The starting design is a 66-residue minibinder that lays two helices against a mostly helical surface of its target, a bacterial DNA-binding transcriptional regulator of the MarR family.

Target sequence: MNQEDGQDLIDGAPLWPRGPTSVMHLVRRAAQRTATSWSAAVSSGLTQLQYAVLIVLDELGTCDQQTVGSRAGMDKATGTYVIDRMVQADLVQTHPDAANRRRKLITMTEAGRQLLAQTIVQAKVAEEKVVSRLSEAEQKTLIGLLSRLSGVKLLEGD

Starting binder: SLSERMLRFYLKKRRDFYDLYYDEARKIQAQGGDPEKMKKLLKKFLDFQKAMREFLKIYRKVKAAE

Modelled complex:
Amino acid sequence: MNQEDGQDLIDGAPLWPRGPTSVMHLVRRAAQRTATSWSAAVSSGLTQLQYAVLIVLDELGTCDQQTVGSRAGMDKATGTYVIDRMVQADLVQTHPDAANRRRKLITMTEAGRQLLAQTIVQAKVAEEKVVSRLSEAEQKTLIGLLSRLSGVKLLEGD
Amino acid sequence: SLSERMLRFYLKKRRDFYDLYYDEARKIQAQGGDPEKMKKLLKKFLDFQKAMREFLKIYRKVKAAE
Repeated sequence: MNQEDGQDLIDGAPLWPRGPTSVMHLVRRAAQRTATSWSAAVSSGLTQLQYAVLIVLDELGTCDQQTVGSRAGMDKATGTYVIDRMVQADLVQTHPDAANRRRKLITMTEAGRQLLAQTIVQAKVAEEKVVSRLSEAEQKTLIGLLSRLSGVKLLEGD
Repeated sequence: SLSERMLRFYLKKRRDFYDLYYDEARKIQAQGGDPEKMKKLLKKFLDFQKAMREFLKIYRKVKAAE
């Protein structure tokens, strides 16, 4: 009947030697769920990375491109591409730093602020969908574990 | 230090406001999504962002003086 049952199991097996519970595999599956939830909930046209850029600028104000990239979790090439696309869409502006003309400073436009206001509500809905299978206690534990795993510090006040 | 207390205040105010903003947006949408109520809520968000930008400018001056 199913001629490749063994091959399907073997193809799944590269996720172990620790079985299908490989952390690397589960993170990849979680990322797929995040993308699906984002696409379903966010109608503003912003990608997750563009949203992250706007959040960074909302929190820090004007800041240089390296800081934006680092805080939003983008490498240099990706950061350049994403920022350039956001400039073309009038979501951010760039200008040289008066104190160091070799630095490029990024500022959110009024259009970016309005899009952030719309998207931040939808992004929270997307997040709620991502974690909907977990209890509140499990969600809190997960956030702590992911913070340590990724090295990203939590900013809940102190 | 004063700058550390200001930073904690800033972060707490942002978090509290965005939670309230989200809750109010959900209420308006659940009640039919009245466009005028949504416009007023959006203006509050933009006004809050403006106030926070001004606060951040002051924070940075205080921190630089320390």

Nothing here has been tested at the bench: every structure and every effect on binding is a model's prediction.

On the binder's first helix, Tyr10, Arg14 and Tyr18 meet the target's acidic Asp58 and Glu59, while Tyr21, Tyr22 and Ala25 cover a hydrophobic stretch around target Ile120 and Val121. The second helix runs from Phe45, against target Ala117, to Arg60, which hydrogen-bonds to the backbone of target Leu60.

Compared with the start, is the Y10R candidate a tighter or a looser binder? Tighter, the model predicts, and it becomes the best design so far. Arginine keeps tyrosine's hydrogen bonds to the backbone of target Asp58 and Glu59 but stops resting against Glu59. Its positive charge may suit this acidic patch, though it forms no salt bridge.

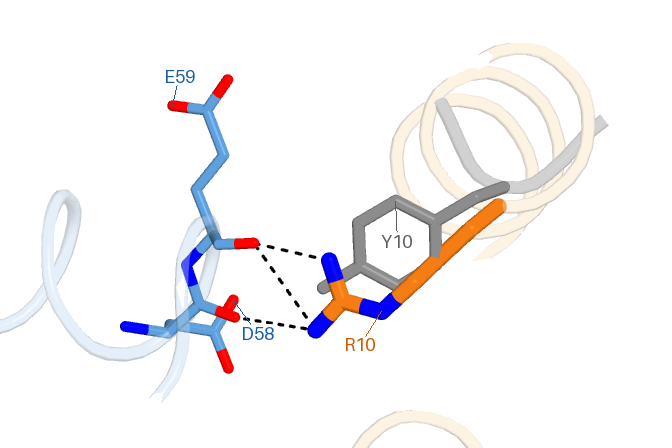
Y10R beside target Asp58 and Glu59, with the old side chain in gray, the new one in orange and target residues in blue. Throughout, dashed lines are the polar contacts of just the one model drawn; the description keeps to bonds found in a majority of the models.

Would adding L11M, R15P, Y22V and L56F make the binder hold on more firmly? No, the predicted hold is far weaker, and the edits are dropped. Binder Tyr22 had covered target Val121, Lys124 and Val125, but this candidate cannot be placed reliably, so its contacts are unknown. A helix-breaking proline is one suspect among the four edits.

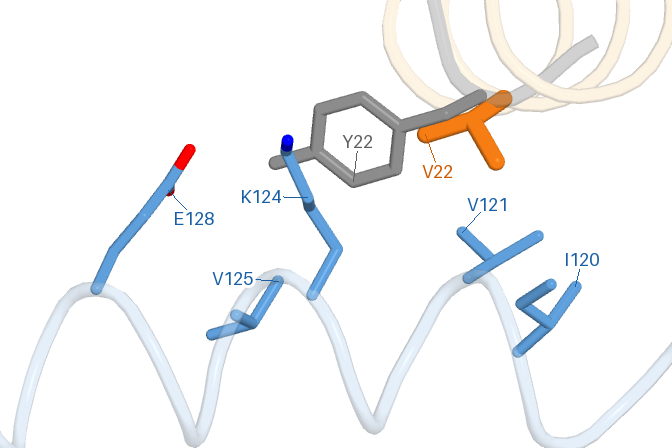
Y22V with target Ile120, Val121, Lys124, Val125 and Glu128.

Does pairing R10Y with Y22A loosen the grip? No, the modelled grip is about the same, and neither edit is kept. Binder Tyr10 lies against target Glu59 again. Ala22 still reaches target Lys124 but gives up Val121, Val125 and the hydrogen bond to Glu128, suggesting that the large ring is dispensable.

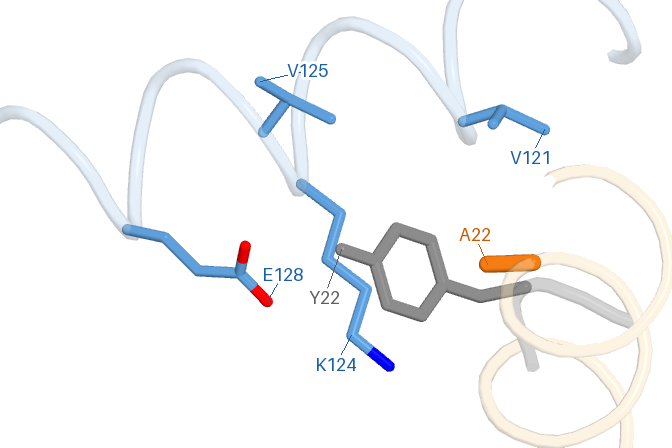
Y22A facing target Val121, Lys124, Val125 and Glu128.

Do R10G, L11F and D19L reduce affinity? No, predicted affinity stays roughly level, so the Y10R design stands. Glycine loses the hydrogen bonds to the target backbone, while binder Phe11 settles against target Glu59, Leu60 and Leu155. Position 19 only grazes target Lys124 either way. The gain may offset the loss.

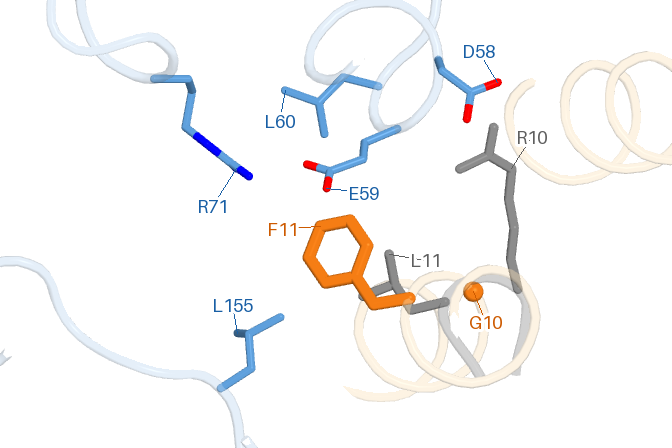
L11F and R10G near target Asp58, Glu59, Leu60, Arg71 and Leu155.

Is a candidate with L7W, L11R, R26L and L46F tighter or looser? It is predicted to be tighter, and all four edits carry forward. Binder Trp7 reaches target Leu60, where leucine had no stable contact, and Phe46 adds target Ala117 to its neighbors. Leu26 trades a salt bridge with target Glu128 for contact with Val121, while Arg11 finds no lasting partner. Broader hydrophobic coverage is a plausible reason, but no single edit can claim it.

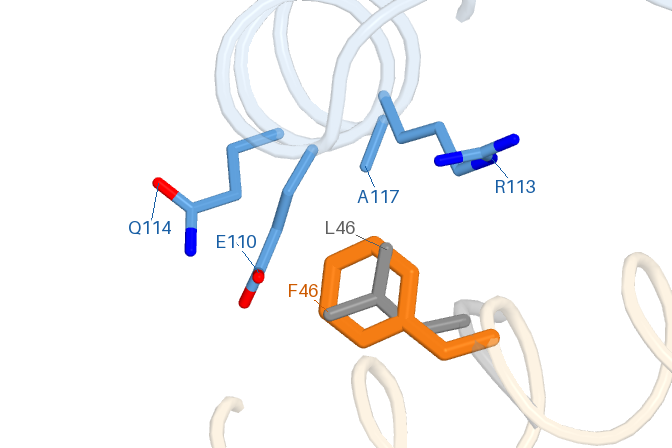
L46F among target Glu110, Arg113, Gln114 and Ala117.

With D19Y, Y22E and A25I, would the binder hold more firmly? No, far less firmly in the model, which finds no convincing arrangement, and the candidate is set aside. Binder Tyr22 and Ala25 had both rested on target Val121. Glutamate may put a charge against that greasy surface, and isoleucine may crowd a spot where alanine fits.

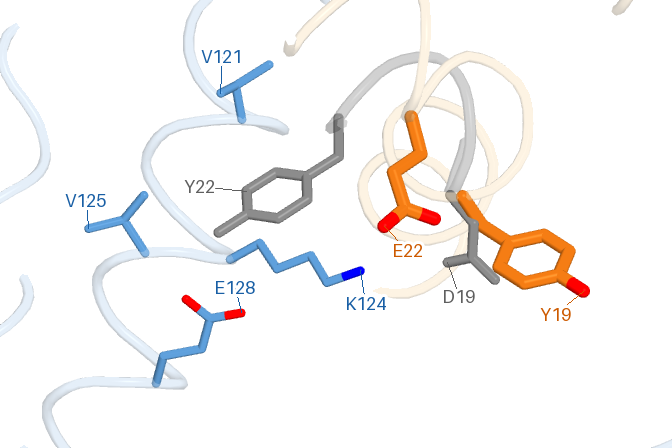
Y22E and D19Y overlaid on the earlier design's pose, with target Val121, Lys124, Val125 and Glu128.

Do R10Y, D19W, L26W and F45V weaken the hold? Yes, the expected hold is much weaker, and none is retained. Binder Leu26 had touched target Val121, and Phe45 had covered target Leu116 and Ala117. Enlarging one and shrinking the other could spoil the fit, but there is no trustworthy complex to inspect.

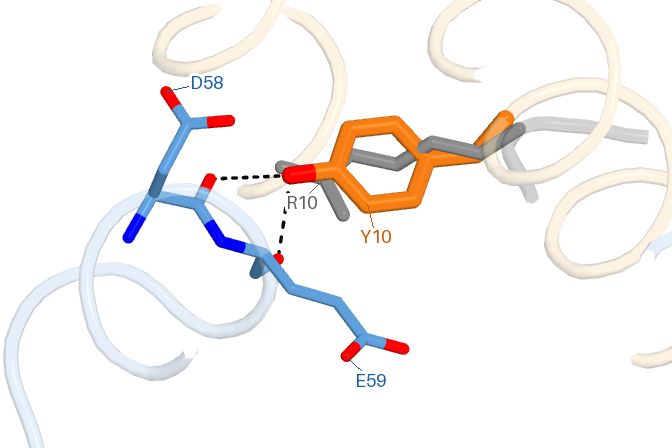
R10Y next to target Asp58 and Glu59.

Does L56F on its own reduce affinity? Yes, predicted affinity falls sharply, so leucine stays. Binder Leu56 only brushes target Leu60 and Gly61. Phenylalanine makes fuller contact with Leu60, but binder Arg60 loses its hydrogen bond there and binder Arg14 no longer lies against target Asp58. The larger ring seems to disturb how the helices sit, so more contact at one position need not help the whole.

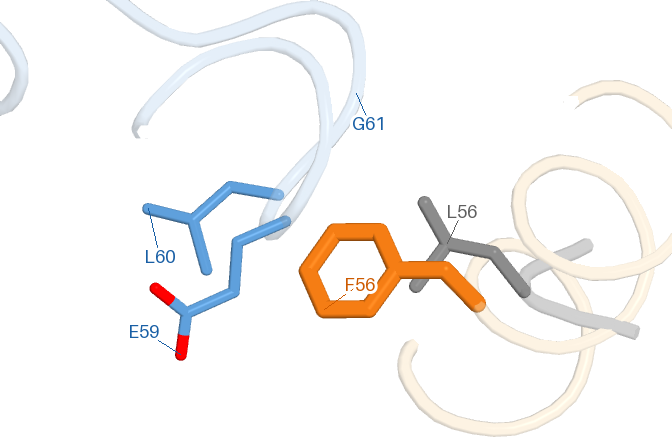
L56F beside target Glu59, Leu60 and Gly61.

Do Y18R and F46V give a tighter or a looser binder? Looser, by prediction, and both are discarded. Binder Arg18 replaces tyrosine's hydrogen bond to target Asp58 with a salt bridge and still touches Ile120. The smaller Val46 keeps target Gln114 but loses Arg113 and Ala117, and binder Leu26 comes off target Val121. The new charge pair apparently does not make up for the altered packing.

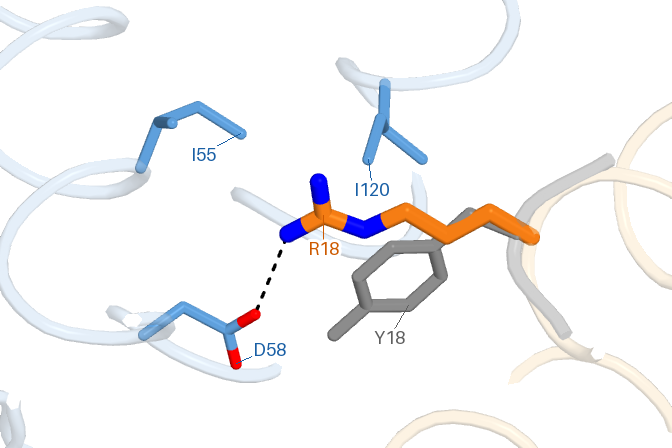
Y18R with target Ile55, Asp58 and Ile120.

Would R15H, Y22A and F46L give a firmer hold? Yes, the computed hold is firmer, making this the best design so far. Yet each edit gives something up: His15 a hydrogen bond to the backbone of target Gly157, Ala22 the contacts with target Val125 and Glu128, and Leu46 the contact with target Ala117. Elsewhere, binder Asp23 gains a salt bridge to target Lys124, Arg11 meets target Leu155, and Phe45 regains target Ile120. Smaller side chains may let their neighbors settle better.

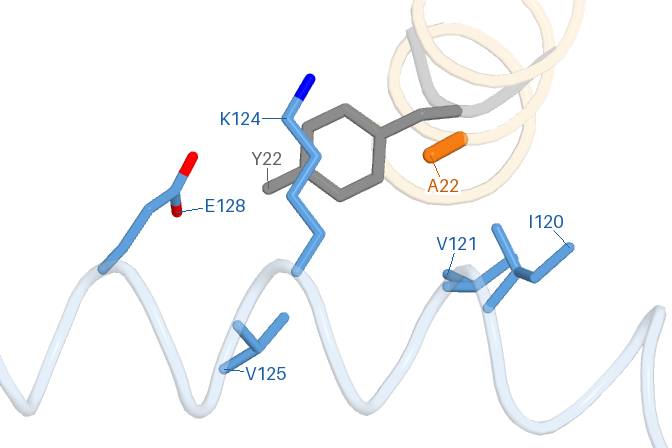
Y22A against target Ile120, Val121, Lys124, Val125 and Glu128.

Is the grip reduced by R8M, R11K, F45M and L56F? Yes, greatly in the prediction, and the edits go no further. Binder Lys11 lacks arginine's salt bridge to target Glu59, Met45 loses target Ile120, and the unedited Gln49 lets go of target Asp58 and Arg113. Binder Arg60 also loses its hydrogen bond to target Leu60, as it did with L56F alone, making that edit a likely contributor.

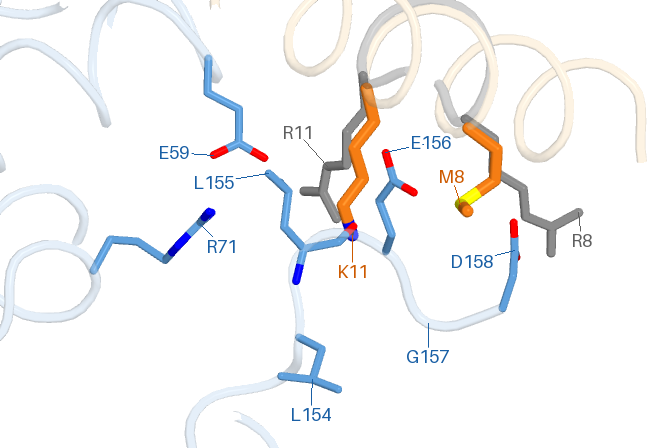
R11K and R8M near target Glu59, Arg71 and the stretch from Leu154 to Asp158.

Do R8I, R11K and Q49F lower affinity? Yes, modelled affinity is far lower, and the candidate is dropped. Binder Gln49 had hydrogen-bonded to target Asp58. Phenylalanine touches target Asp58, Met108 and Arg113 but offers the carboxylate no such bond, which is probably costly. Lys11 again lacks the salt bridge to target Glu59, so the blame may be shared.

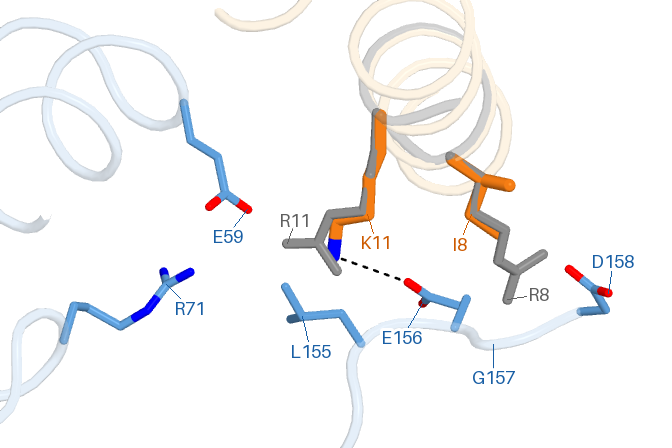
R11K and R8I with target Glu59, Arg71 and Leu155 through Asp158.

Is the binder tighter or looser with H15R and A22T? Tighter, according to the model, and both edits are kept. Threonine retains alanine's contacts with target Val121 and Lys124, adds Ile120, and hydrogen-bonds to Lys124. Its methyl and hydroxyl groups seem well matched to a spot that is part greasy and part polar. Binder Arg15 only skims target Glu156, though it may contribute too.

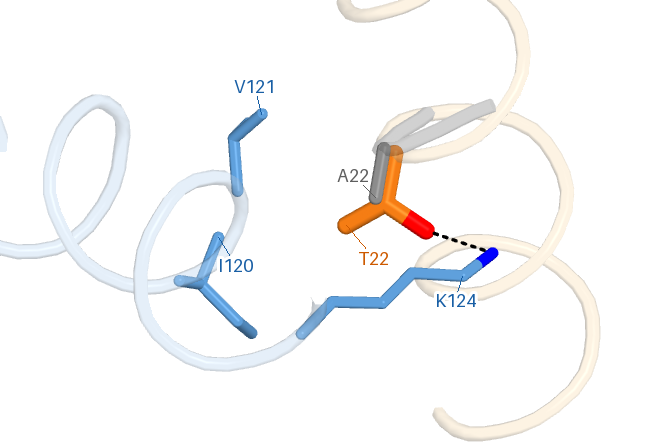
A22T beside target Ile120, Val121 and Lys124.

Would the binder hold on more firmly with R60Q? No, it is expected to hold about as firmly as before, and arginine remains. Binder Arg60 hydrogen-bonds to the backbone of target Leu60 and Thr62, whereas glutamine makes no persistent contact. Those bonds appear to matter little, so losing one is unlikely to explain the L56F result by itself.

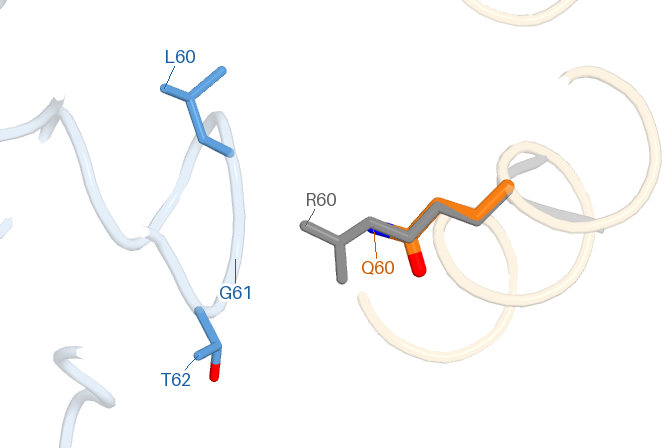
R60Q near target Leu60, Gly61 and Thr62.

Do R11I, R15V, A25P and L46F weaken the grip? Yes, the predicted grip is far weaker, and all four are left behind. No dependable binding arrangement emerges. Binder Ala25 had sat against target Val121, and proline, which lacks the backbone hydrogen a helix needs, could distort that stretch. The other edits cannot be cleared, however.

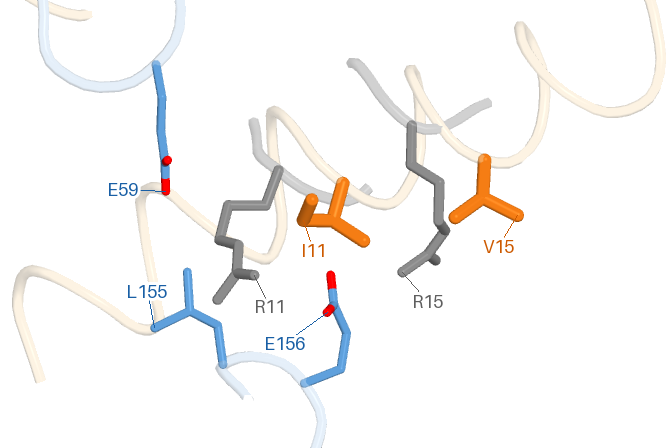
R11I and R15V overlaid on the earlier design's pose, with target Glu59, Leu155 and Glu156.

Does combining R14P with D23T reduce affinity? Yes, computed affinity drops steeply, and neither is kept. Binder Arg14 had lain across target Asp58 and Glu59 and formed a salt bridge with Asp58. Proline loses all of this and may bend the helix as well. Thr23 swaps a salt bridge with target Lys124 for a hydrogen bond, seemingly the milder change.

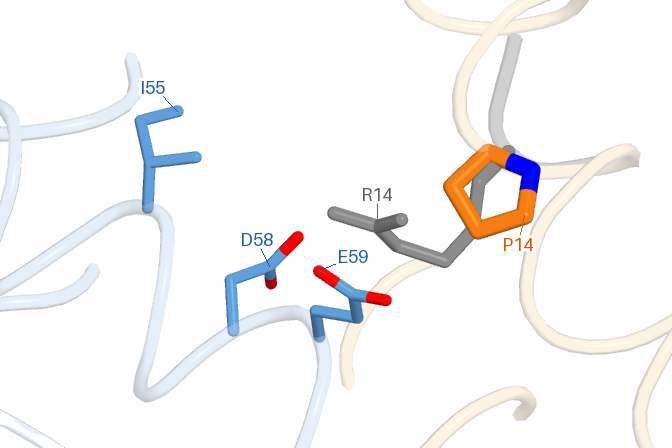
R14P facing target Ile55, Asp58 and Glu59.

Is a candidate carrying R10Q, R11G, F45Y and R53D tighter or looser? Far looser in the model, so the best design so far stands. Binder Asp53 turns a like-charge encounter with target Arg113 into a salt bridge. But Gln10 loses the hydrogen bonds to the target backbone, Gly11 leaves target Leu155, and Tyr45 leaves target Leu116. These losses, perhaps with glycine loosening the helix, appear to outweigh the better charge match.

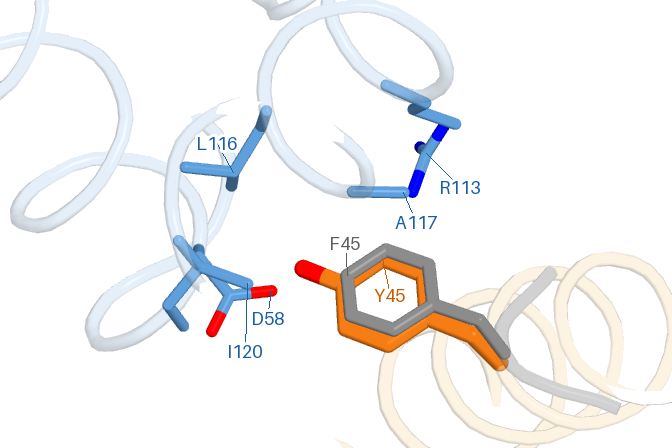
F45Y among target Asp58, Arg113, Leu116, Ala117 and Ile120.

Would R10K, T22A and K27E make the hold firmer? No, the predicted hold is less firm, and the edits are not adopted. Binder Lys10 bonds to the backbone of target Glu59 but no longer to that of Asp58. Ala22 loses target Ile120 and the hydrogen bond to Lys124. Either change could matter, while binder position 27 stays off the interface.

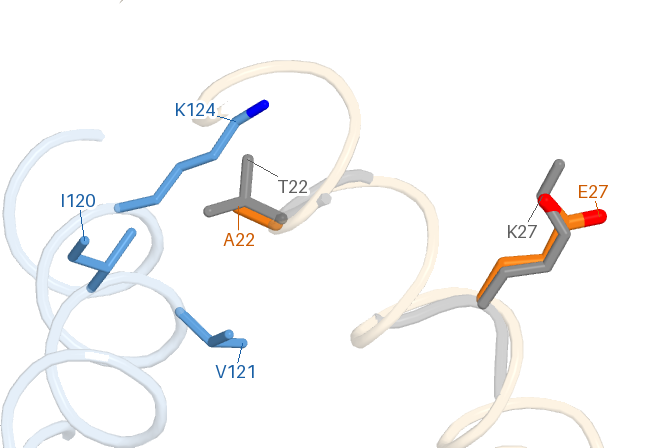
T22A and K27E with target Ile120, Val121 and Lys124.

The best design overall is therefore the candidate that brought in H15R and A22T. It differs from the start by L7W, Y10R, L11R, Y22T and R26L, and it is predicted to bind far better, with a confidently modelled interface.

Final binder: SLSERMWRFRRKKRRDFYDLYTDEALKIQAQGGDPEKMKKLLKKFLDFQKAMREFLKIYRKVKAAE

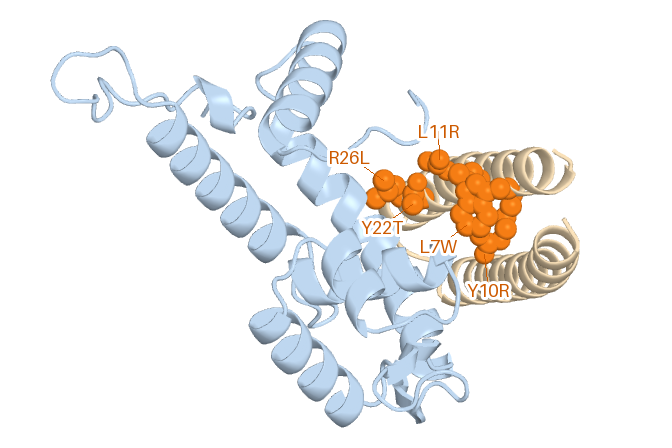
The whole final complex, with the target in pale blue, the binder in pale orange and side chains that differ from the start as orange spheres.

So what does this target want? Around its Asp58 and Glu59, the predictions favor positive charge and hydrogen-bond donors. Binder Arg10 is the one improvement tested alone, and it works alongside Arg14, Tyr18 and Gln49. Nearby, binder Trp7 covers target Leu60, and Arg11 rests on target Leu155.

Along the target helix from Arg113 to Val125, the predictions favor close hydrophobic coverage from binder Tyr21, Ala25, Leu26, Phe45 and Leu46. A compact threonine at binder position 22 and an aspartate at 23 give target Lys124 polar partners. These preferences rest on modelled contacts and grouped edits, so they are less certain individually.

The predictions argue against phenylalanine at binder position 56 and, more tentatively, against proline in the first helix or a nonpolar ring in place of Gln49. Binder Arg60, by contrast, can give way to glutamine with little predicted effect. Throughout, the favored side chains fit their own patch of the target while letting the rest of both helices stay seated.